The target is a bacterial Rieske domain-containing protein: MFNYRRLEEDQVDYVTVASIDELVDGERLIFEIDELPVALFFLGGQYYAIADLCSHDDGPVAEGELEGLEIACPRHGARFNLETGEAQTLPAVVDIPAYPVRVVGDEIQIGLPLEEG

The starting binder is an antibody Fv: VH: EVQLVQSGAEVKKPGASVKVSCKASGYTFTDRIMHWVRQAPGQGLEWIGGIFPFTGGTKYRQKFQGRVTMTADTSTSTVYMELSSLRSEDTAVYYCARDSRPIYRPYTAYALDVWGQGTLVTVSS VL: DVQVTQSPSSLSASVGDRVTITCRSSQSLLGPLGYNALSWYLHKPGKAPQLLIYEASNRASGVPDRFSGSGSGTDFTLTISSLQPEDFATYYCMQSLGRRFTFGQGTKVEIK

Modelled complex:
């Protein structure tokens, strides 16, 4: 499972990455959290976070074109849903991680899955 | 080579408006926020606000909210800053400056890495 | 509103001198991911400002290694190890927490 928005609160560790003041609408920012590249999108007043790794070639995906809530890998055009991480088109057949995002006060926090065991 | 080239000096009367342009080259214009900073005579540097050229989204320092408008033209890679209801204390050199944060690479602190040459705006009666 | 205050406001020095400028913030500039939101700029009359140091201690591209930055949290220092004739200028620190920029009042470095 890569849609971590379905996890319970006790299965997720929230990390503050930015304040709400840092992004303008339509912007995306890449953060590295413990060597994991995570892309944060601010679209239409909502936040979305995905791993910045295309499942087709493991290269960055967040620099690609947006169409609605779908991001297209700039190298091969594989498309992923920003909300769920689901692969939408060939050549990608494996989903990418999608993370829950919350705002606490002025802090934007990205939920990362806790280690199992 | 990244360059920011600004429009020429302006002389205005109190109560007028001024629109300063900043033409960008040498990088993907829509990938970076463009900021505006001014320096009044004998004073330090003062941030005014910034614009994300891809969406036209803006963020202004509260002091300028309601008097400043920033716009971008992606077809010419140019940002504009318009300041209205000018007063003598708006006399300053106005700079555009590029945000150091690229949208597609991890980077965690913001700075102003490339600056325009400056535009002198003089407000006198 | 995050305030930053530089010290001194001005100084006189000779070529070859070691110069130290401080910047103090009204609150910690250490961001949530552990980076200090503080940068240093050089500004000469009639010229555009030039970025020297970002993230408190990293030199910008093309900046000579005689410029160094240090500090964390609320207290930061720019050091010029051996002042050169081209280094006479006004220096500014800038805080960038929340992508809301505030500059110090500046430090003018003049030839003695």
């Amino acid at each position: 499972m890569f849609n971590y928005r379905r996890l319970e609160e006790d299965q997720v560790d929230y990390v503050t990455v930015a304040s709400i003041d840092e992004l303008v609408d339509g912007e995306r920012l890449i953060f590295e959290i413990d060597e994991l590249p995570v892309a944060l999108f601010f679209l239409g007043g909502q936040y979305y976070a995905i791993a910045d790794l295309c499942s087709h070639d493991d290269g960055p995906v967040a620099e690609g074109e947006l169409e609605g809530l779908e991001i297209a890998c700039p190298r091969h055009g594989a498309r992923f849903n920003l909300e769920t991480g689901e692969a939408q088109t060939l050549p990608a057949v494996v989903d990418i991680p999608a993370y829950p995002v919350r705002v606490v006060g002025d802090e934007i926090q990205i939920g990362l899955p806790l280690e199992e065991g | 080579e990244v360059q920011l080239v600004q429009s020429g000096a302006e002389v205005k009367k109190p109560g007028a408006s001024v629109k300063v342009s900043c033409k960008a080259s040498g990088y993907t214009f829509t990938d970076r926020i463009m900021h505006w900073v001014r320096q009044a005579p004998g004073q330090g540097l003062e941030w005014i606000g910034g614009i994300f050229p891809f969406t036209g989204g803006t963020k202004y320092r509260q002091k300028f909210q309601g008097r400043v408008t920033m716009t971008a033209d992606t077809s010419t890679s140019t940002v504009y800053m318009e300041l209205s209801s000018l007063r003598s204390e708006d006399t300053a050199v106005y700079y555009c400056a590029r945000d150091s944060r690229p949208i597609y690479r991890p980077y965690t602190a913001y700075a102003l890495d490339v600056w325009g040459q400056g535009t002198l705006v003089t407000v006198s009666s | 509103d995050v305030q930053v205050t530089q010290s001194p406001s001005s100084l006189s020095a000779s070529v070859g001198d070691r110069v130290t400028i401080t910047c103090r913030s009204s609150q910690s500039l250490l961001g949530p991911l552990g980076y200090n939101a503080l940068s240093w700029y050089l500004h000469k009359p009639g010229k555009a400002p030039q970025l020297l140091i970002y993230e408190a201690s990293n030199r910008a591209s093309g900046v000579p290694d005689r410029f160094s930055g240090s500090g964390s949290g609320t207290d930061f220092t720019l050091t010029i190890s051996s002042l050169q004739p081209e280094d006479f200028a006004t220096y500014y620190c800038m805080q960038s927490l929340g992508r809301r920029f505030t500059f110090g009042q500046g430090t003018k470095v003049e030839i003695k």

The site centres on target residues T16 to F31, where acidic D21, E22 and E27 lie among nonpolar V17, V24, L29 and F31, and it extends to a loop around E63. Binder residues are labelled heavy or light and numbered sequentially along each chain, without an antibody numbering scheme. All structures and binding outcomes here are computed, not measured. Each variant is compared with the parent, meaning the best design so far.

## Light G98K

Light G98, in CDR-L3, only grazes target S19, D21 and E22. Gain, loss or no change from light G98K?

A predicted gain. The lysine rests against target S19 and forms a salt bridge with target D106, while heavy K59 picks up contact with target V24. A long, positive side chain probably helps by reaching an acid that glycine cannot. This variant becomes the parent.

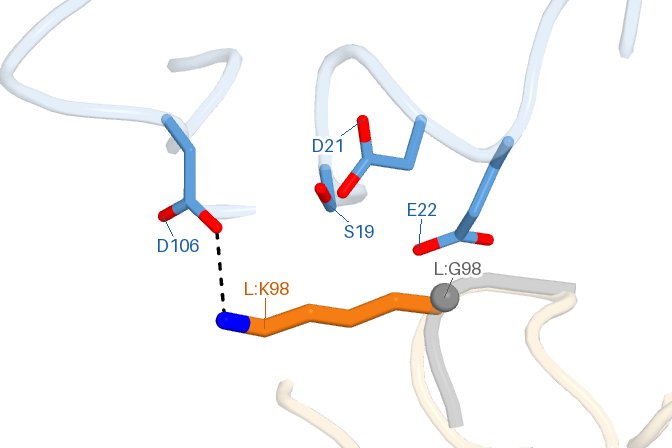
Light G98K beside target S19, D21, E22 and D106, with the old side chain gray, the new one orange and target residues blue. These views use one predicted model apiece and draw its polar contacts as dashes; the discussion ignores those that don't recur across predictions.

## Heavy R101W

Heavy R101, in CDR-H3, lies against target L29 and hydrogen-bonds to the backbone of target I30. Is it true that heavy R101W would leave binding unaffected?

No, predicted binding drops sharply, and no reliable complex emerges. Tryptophan may be too bulky and rigid to reach the backbone as arginine does.

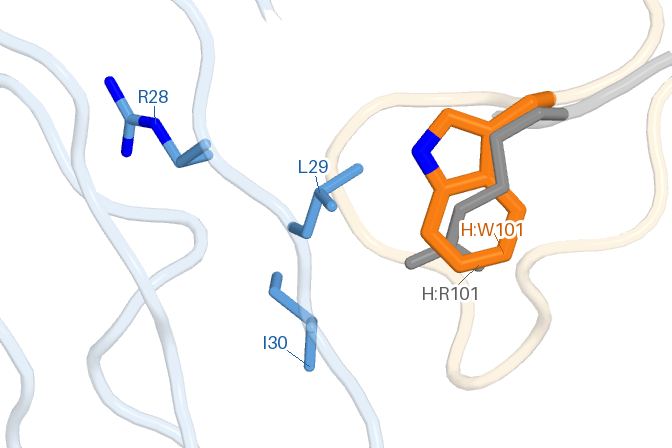
Heavy R101W with target R28, L29 and I30.

## Heavy Y104E

Heavy Y104, also in CDR-H3, leans on target E63. Does heavy Y104E disrupt association with the target?

Yes, severely in the prediction, which leaves the binder's position uncertain. The replacement removes a ring and puts a negative charge near target E63, so repulsion is a likely cause.

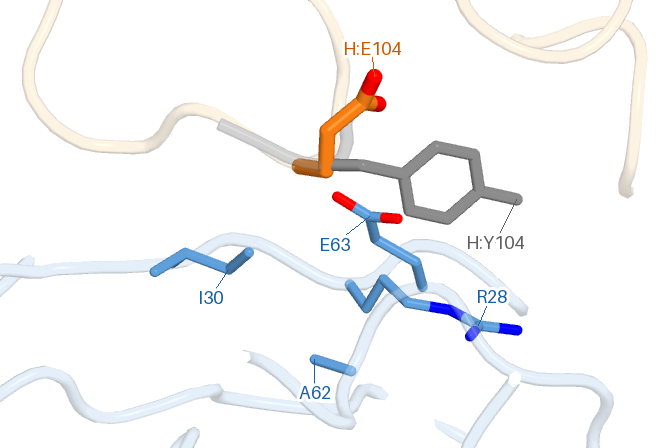
Heavy Y104E laid onto the parent's pose, with target R28, I30, A62 and E63.

## Heavy R105K + light R100S

Heavy R105, in CDR-H3, hardly meets target I30, whereas light R100, in CDR-L3, lies against target D21 and forms a salt bridge with it. Does heavy R105K + light R100S make the binder stick better?

No, it makes predicted binding much worse, with no trustworthy pose. Serine cannot keep the salt bridge, which is a plausible cost, but the effects of the two replacements cannot be separated.

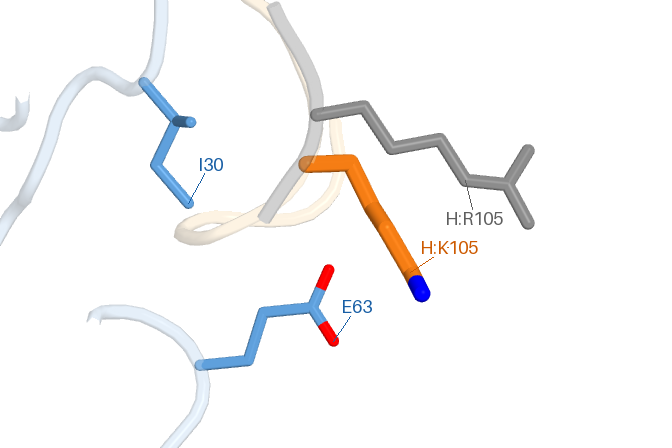
Heavy R105K with target I30 and E63.

## Heavy Y110H

Heavy Y110, in CDR-H3, presses against target E22 and hydrogen-bonds to it. What is the binding consequence of heavy Y110H?

Greatly reduced predicted binding. The model cannot place the binder with confidence. Histidine is aromatic and can donate a hydrogen bond, but it may be too short to stand in for tyrosine here.

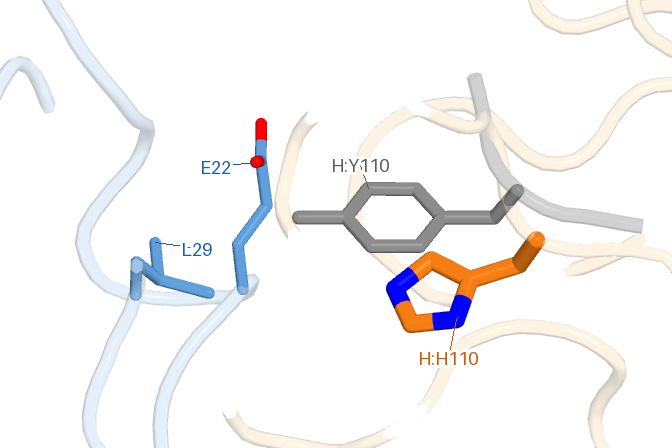
Heavy Y110H with target E22 and L29.

## Heavy R101F

The parent retains heavy R101, touching target L29 and bonding to the target I30 backbone. Gain, loss or no change from heavy R101F?

A large predicted loss, without a dependable pose. Phenylalanine has no side-chain hydrogen-bond donor. Together with the tryptophan result, this suggests that a ring cannot replace arginine's flexible reach and charged tip.

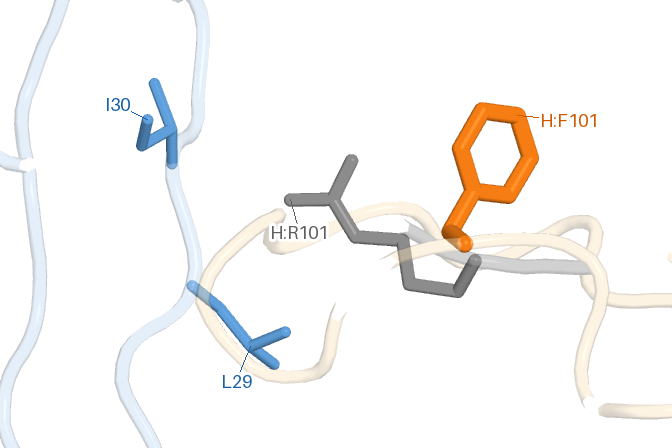
Heavy R101F overlaid on the parent's pose, with target L29 and I30.

## Heavy F52K

Heavy F52, in CDR-H2, covers target V24, G26 and E27. Would heavy F52K leave binding unaffected?

No, binding is expected to fall steeply, and the bound arrangement is unresolved. Although target E27 offers a nearby negative charge, this patch seems to need the broad, nonpolar face of a ring.

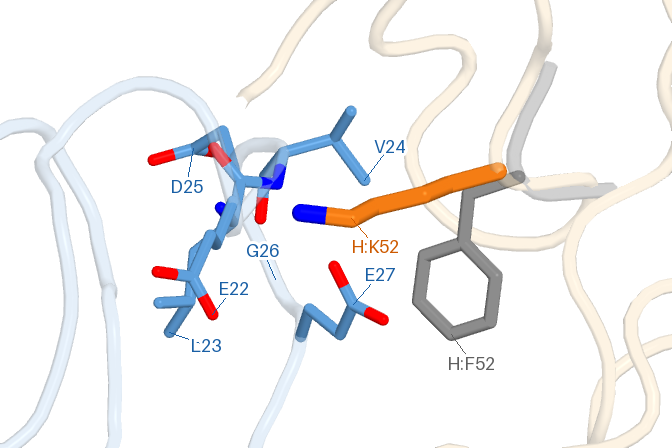
Heavy F52K set onto the parent's pose, with target E22 through E27.

## Light R99H

Light R99, in CDR-L3, lies along target E22, hydrogen-bonds to its backbone and forms a salt bridge with target E27. Does light R99H disrupt association?

Yes, modelled association is badly disrupted, and no convincing pose remains. Histidine is shorter and mostly neutral, so it probably cannot engage both glutamates.

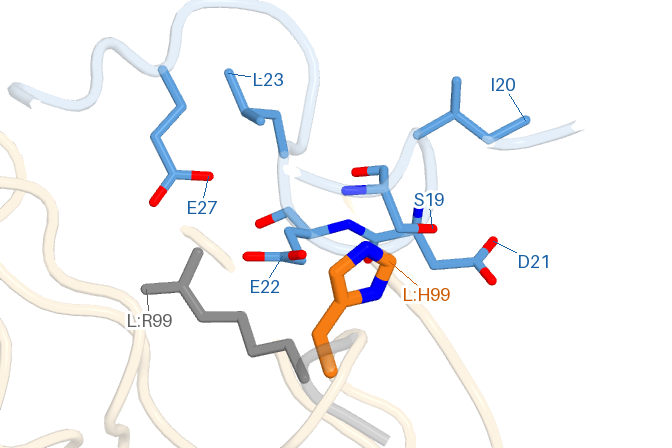
Light R99H laid onto the parent's pose, with target S19 through L23 and E27.

## Heavy R105Q + light R99Y

Heavy R105 just brushes target I30, while light R99 links target E22 and E27. Does heavy R105Q + light R99Y improve the binder's grip?

No, computed binding is far worse, and the pose is too uncertain to read. Losing the light R99 salt bridge would fit the histidine result, though the heavy replacement also removes a positive charge and may contribute.

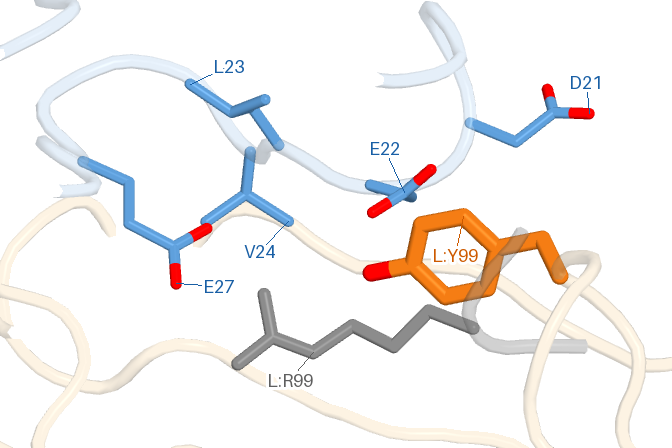
Light R99Y overlaid on the parent's pose, with target D21 through V24 and E27.

## Heavy G57T + heavy Y107G

Heavy G57, in CDR-H2, skims target V24. Heavy Y107, in CDR-H3, rests on target F31 and shares a backbone-to-backbone hydrogen bond with target I30. How does heavy G57T + heavy Y107G affect binding?

Predicted binding is much reduced, with no reliable placement. Glycine removes the ring and may loosen the loop's backbone pairing, while threonine may crowd CDR-H2. Either or both could be responsible.

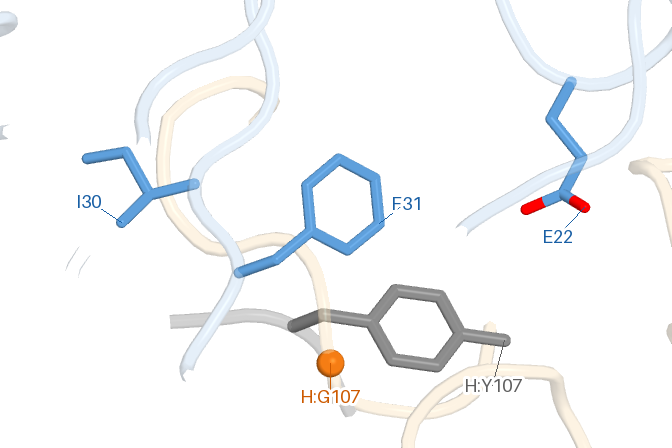
Heavy Y107G set onto the parent's pose, with target E22, I30 and F31.

## Heavy T55Y

Heavy T55, in CDR-H2, hydrogen-bonds to the backbone of target D25. Gain, loss or no change from heavy T55Y?

A large computed loss. The tyrosine settles against target G26, and heavy I33 gains contact with target E27, but the hydrogen bond disappears. The added packing apparently cannot make up for a small, well-placed hydroxyl.

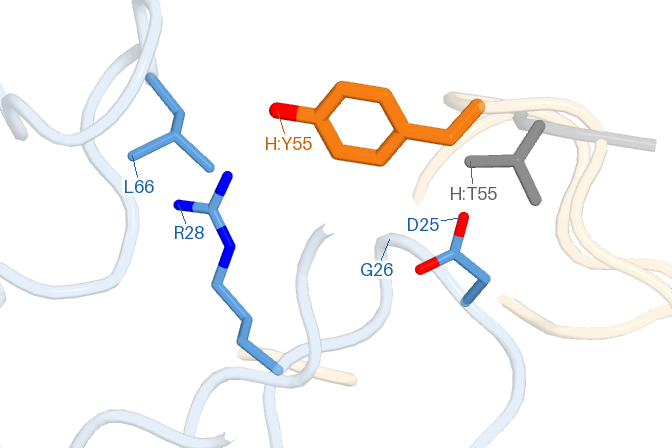
Heavy T55Y with target D25, G26, R28 and L66.

## Heavy I33F

In the parent, heavy I33 of CDR-H1 makes only glancing contact with target V24 and E27. Is it true that heavy I33F would leave binding unaffected?

No, predicted binding rises. The phenylalanine sits against target V24, probably filling the space better. Nearby, heavy R101 gains a salt bridge with target E27 and moves its hydrogen bond from the backbone of target I30 to that of target R28. Heavy P106 meets target E32, and heavy K59 leaves target V24. Some of the benefit may therefore be indirect. Heavy I33F joins light G98K in the parent.

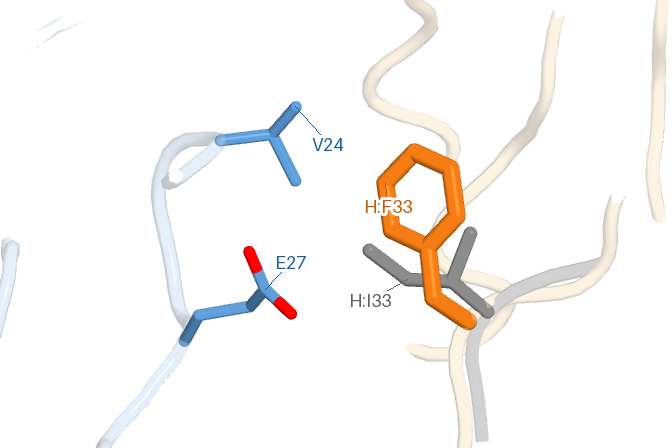
Heavy I33F with target V24 and E27.

## Heavy R105L

Heavy R105 still scarcely reaches target I30. Does heavy R105L disrupt association?

No, predicted association is about the same. Leucine makes equally faint contact, which may explain the tolerance. Heavy R101 returns to the target I30 backbone, giving up its bonds to target E27 and R28. The result hints that the earlier pairs involving heavy R105 suffer mainly from their light-chain replacements, without proving it. The parent keeps its arginine.

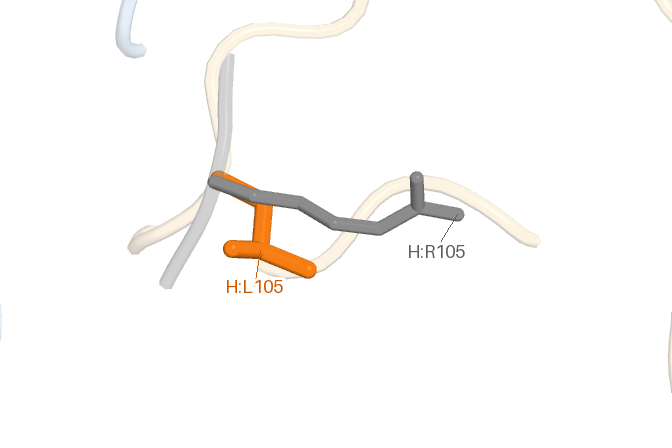
Heavy R105L, with no target residue near enough to be drawn.

## Heavy I103S + heavy Y104R

In the parent's CDR-H3, heavy I103 grazes target I30 and heavy Y104 leans on target E63. Does heavy I103S + heavy Y104R make the binder stick better?

Yes, predicted binding improves greatly. The arginine keeps contact with target E63, hydrogen-bonds to its backbone and forms a salt bridge with target E65, despite lying near positive target R28. The serine only brushes target R28 and I30. Heavy Y107 gains contact with target L29, while heavy P106 loses target E32.

A positive charge facing this acidic loop is the likely explanation, and it fits the loss with glutamate, although neither replacement is tested alone. Both pass into the parent.

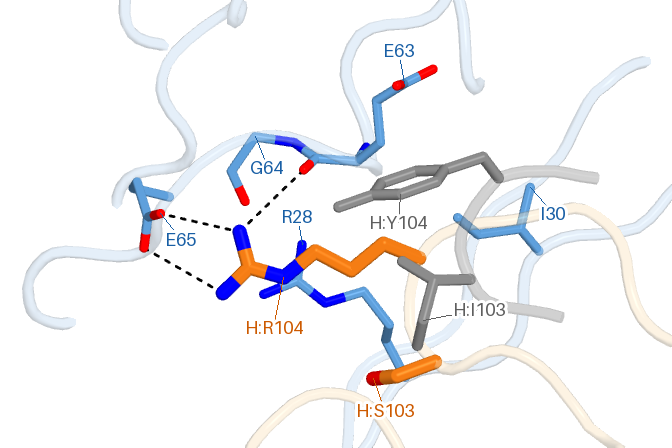
Heavy I103S + heavy Y104R, with the old binder laid onto the new pose beside target R28, I30, E63, G64 and E65.

## Heavy T55I + heavy P106L

Heavy T55 now rests on target D25 as well as bonding to its backbone, and heavy P106, in CDR-H3, skims target I30. What does heavy T55I + heavy P106L mean for binding?

Far weaker predicted binding, with no credible pose. Isoleucine lacks threonine's hydroxyl, and removing proline may alter the shape of CDR-H3. The pair leaves each one's share unknown.

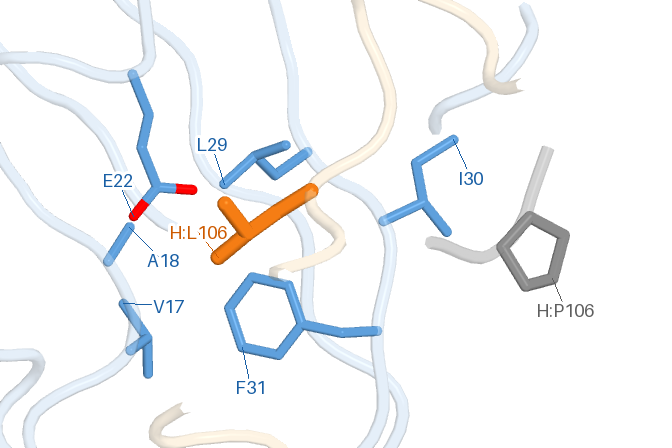
Heavy P106L overlaid on the parent's pose, with target V17, A18, E22 and L29 through F31.

## Light R99H in the current parent

Light R99 still holds target E22 through packing and a backbone hydrogen bond, and target E27 through a salt bridge. Gain, loss or no change from light R99H in this setting?

Again a large predicted loss, this time with a readable pose. Histidine touches target E22 but makes neither polar link. Heavy T55 also loses its packing against target D25, and heavy R101 lets go of target R28 and L29. The light-chain arginine thus appears to help seat the heavy chain too.

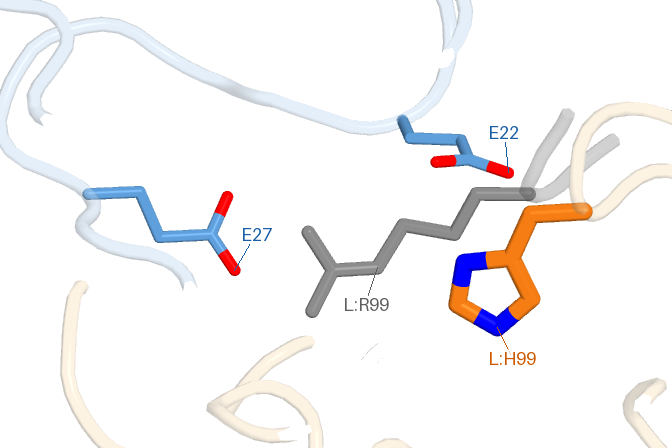
Light R99H with target E22 and E27.

## The best design and what the target favors

The best design carries light G98K + heavy I33F + heavy I103S + heavy Y104R. Its interface is modelled with confidence, and it is predicted to bind far better than the start.

Its sequence is: VH: EVQLVQSGAEVKKPGASVKVSCKASGYTFTDRFMHWVRQAPGQGLEWIGGIFPFTGGTKYRQKFQGRVTMTADTSTSTVYMELSSLRSEDTAVYYCARDSRPSRRPYTAYALDVWGQGTLVTVSS VL: DVQVTQSPSSLSASVGDRVTITCRSSQSLLGPLGYNALSWYLHKPGKAPQLLIYEASNRASGVPDRFSGSGSGTDFTLTISSLQPEDFATYYCMQSLKRRFTFGQGTKVEIK

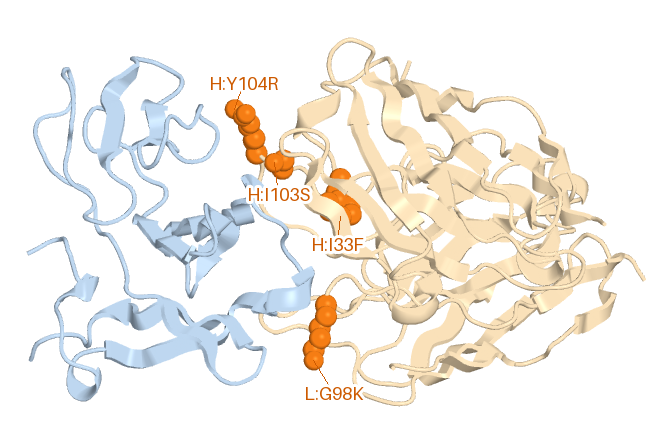
The whole final complex, with the target pale blue, the binder pale orange and side chains that differ from the start as orange spheres.

The predictions favor long, positive side chains facing the target's acids. Light K98 pairs with target D106, light R100 with target D21, light R99 and heavy R101 with target E27, and heavy R104 with target E65. The last three arginines also bond to the target backbone. Heavy R105 pairs with target E63 in the final model, though an earlier parent tolerates leucine there.

They also favor aromatic rings at heavy F33 and F52 over target V24, and tyrosine at heavy Y110 to reach target E22. Small, polar heavy T55 suits the target D25 backbone, and heavy Y107 lies on target L29 while pairing backbones with target I30. Light P32 and L33 cover the patch around target V17, but no variant tests them.

The changes to avoid, by these predictions, are rings in place of heavy R101 or light R99, an acid at heavy 104, lysine at heavy 52, histidine at heavy 110 and a bulky residue at heavy 55. Positive charge appears to help where it reaches an acid while leaving the nonpolar packing and backbone hydrogen bonds intact.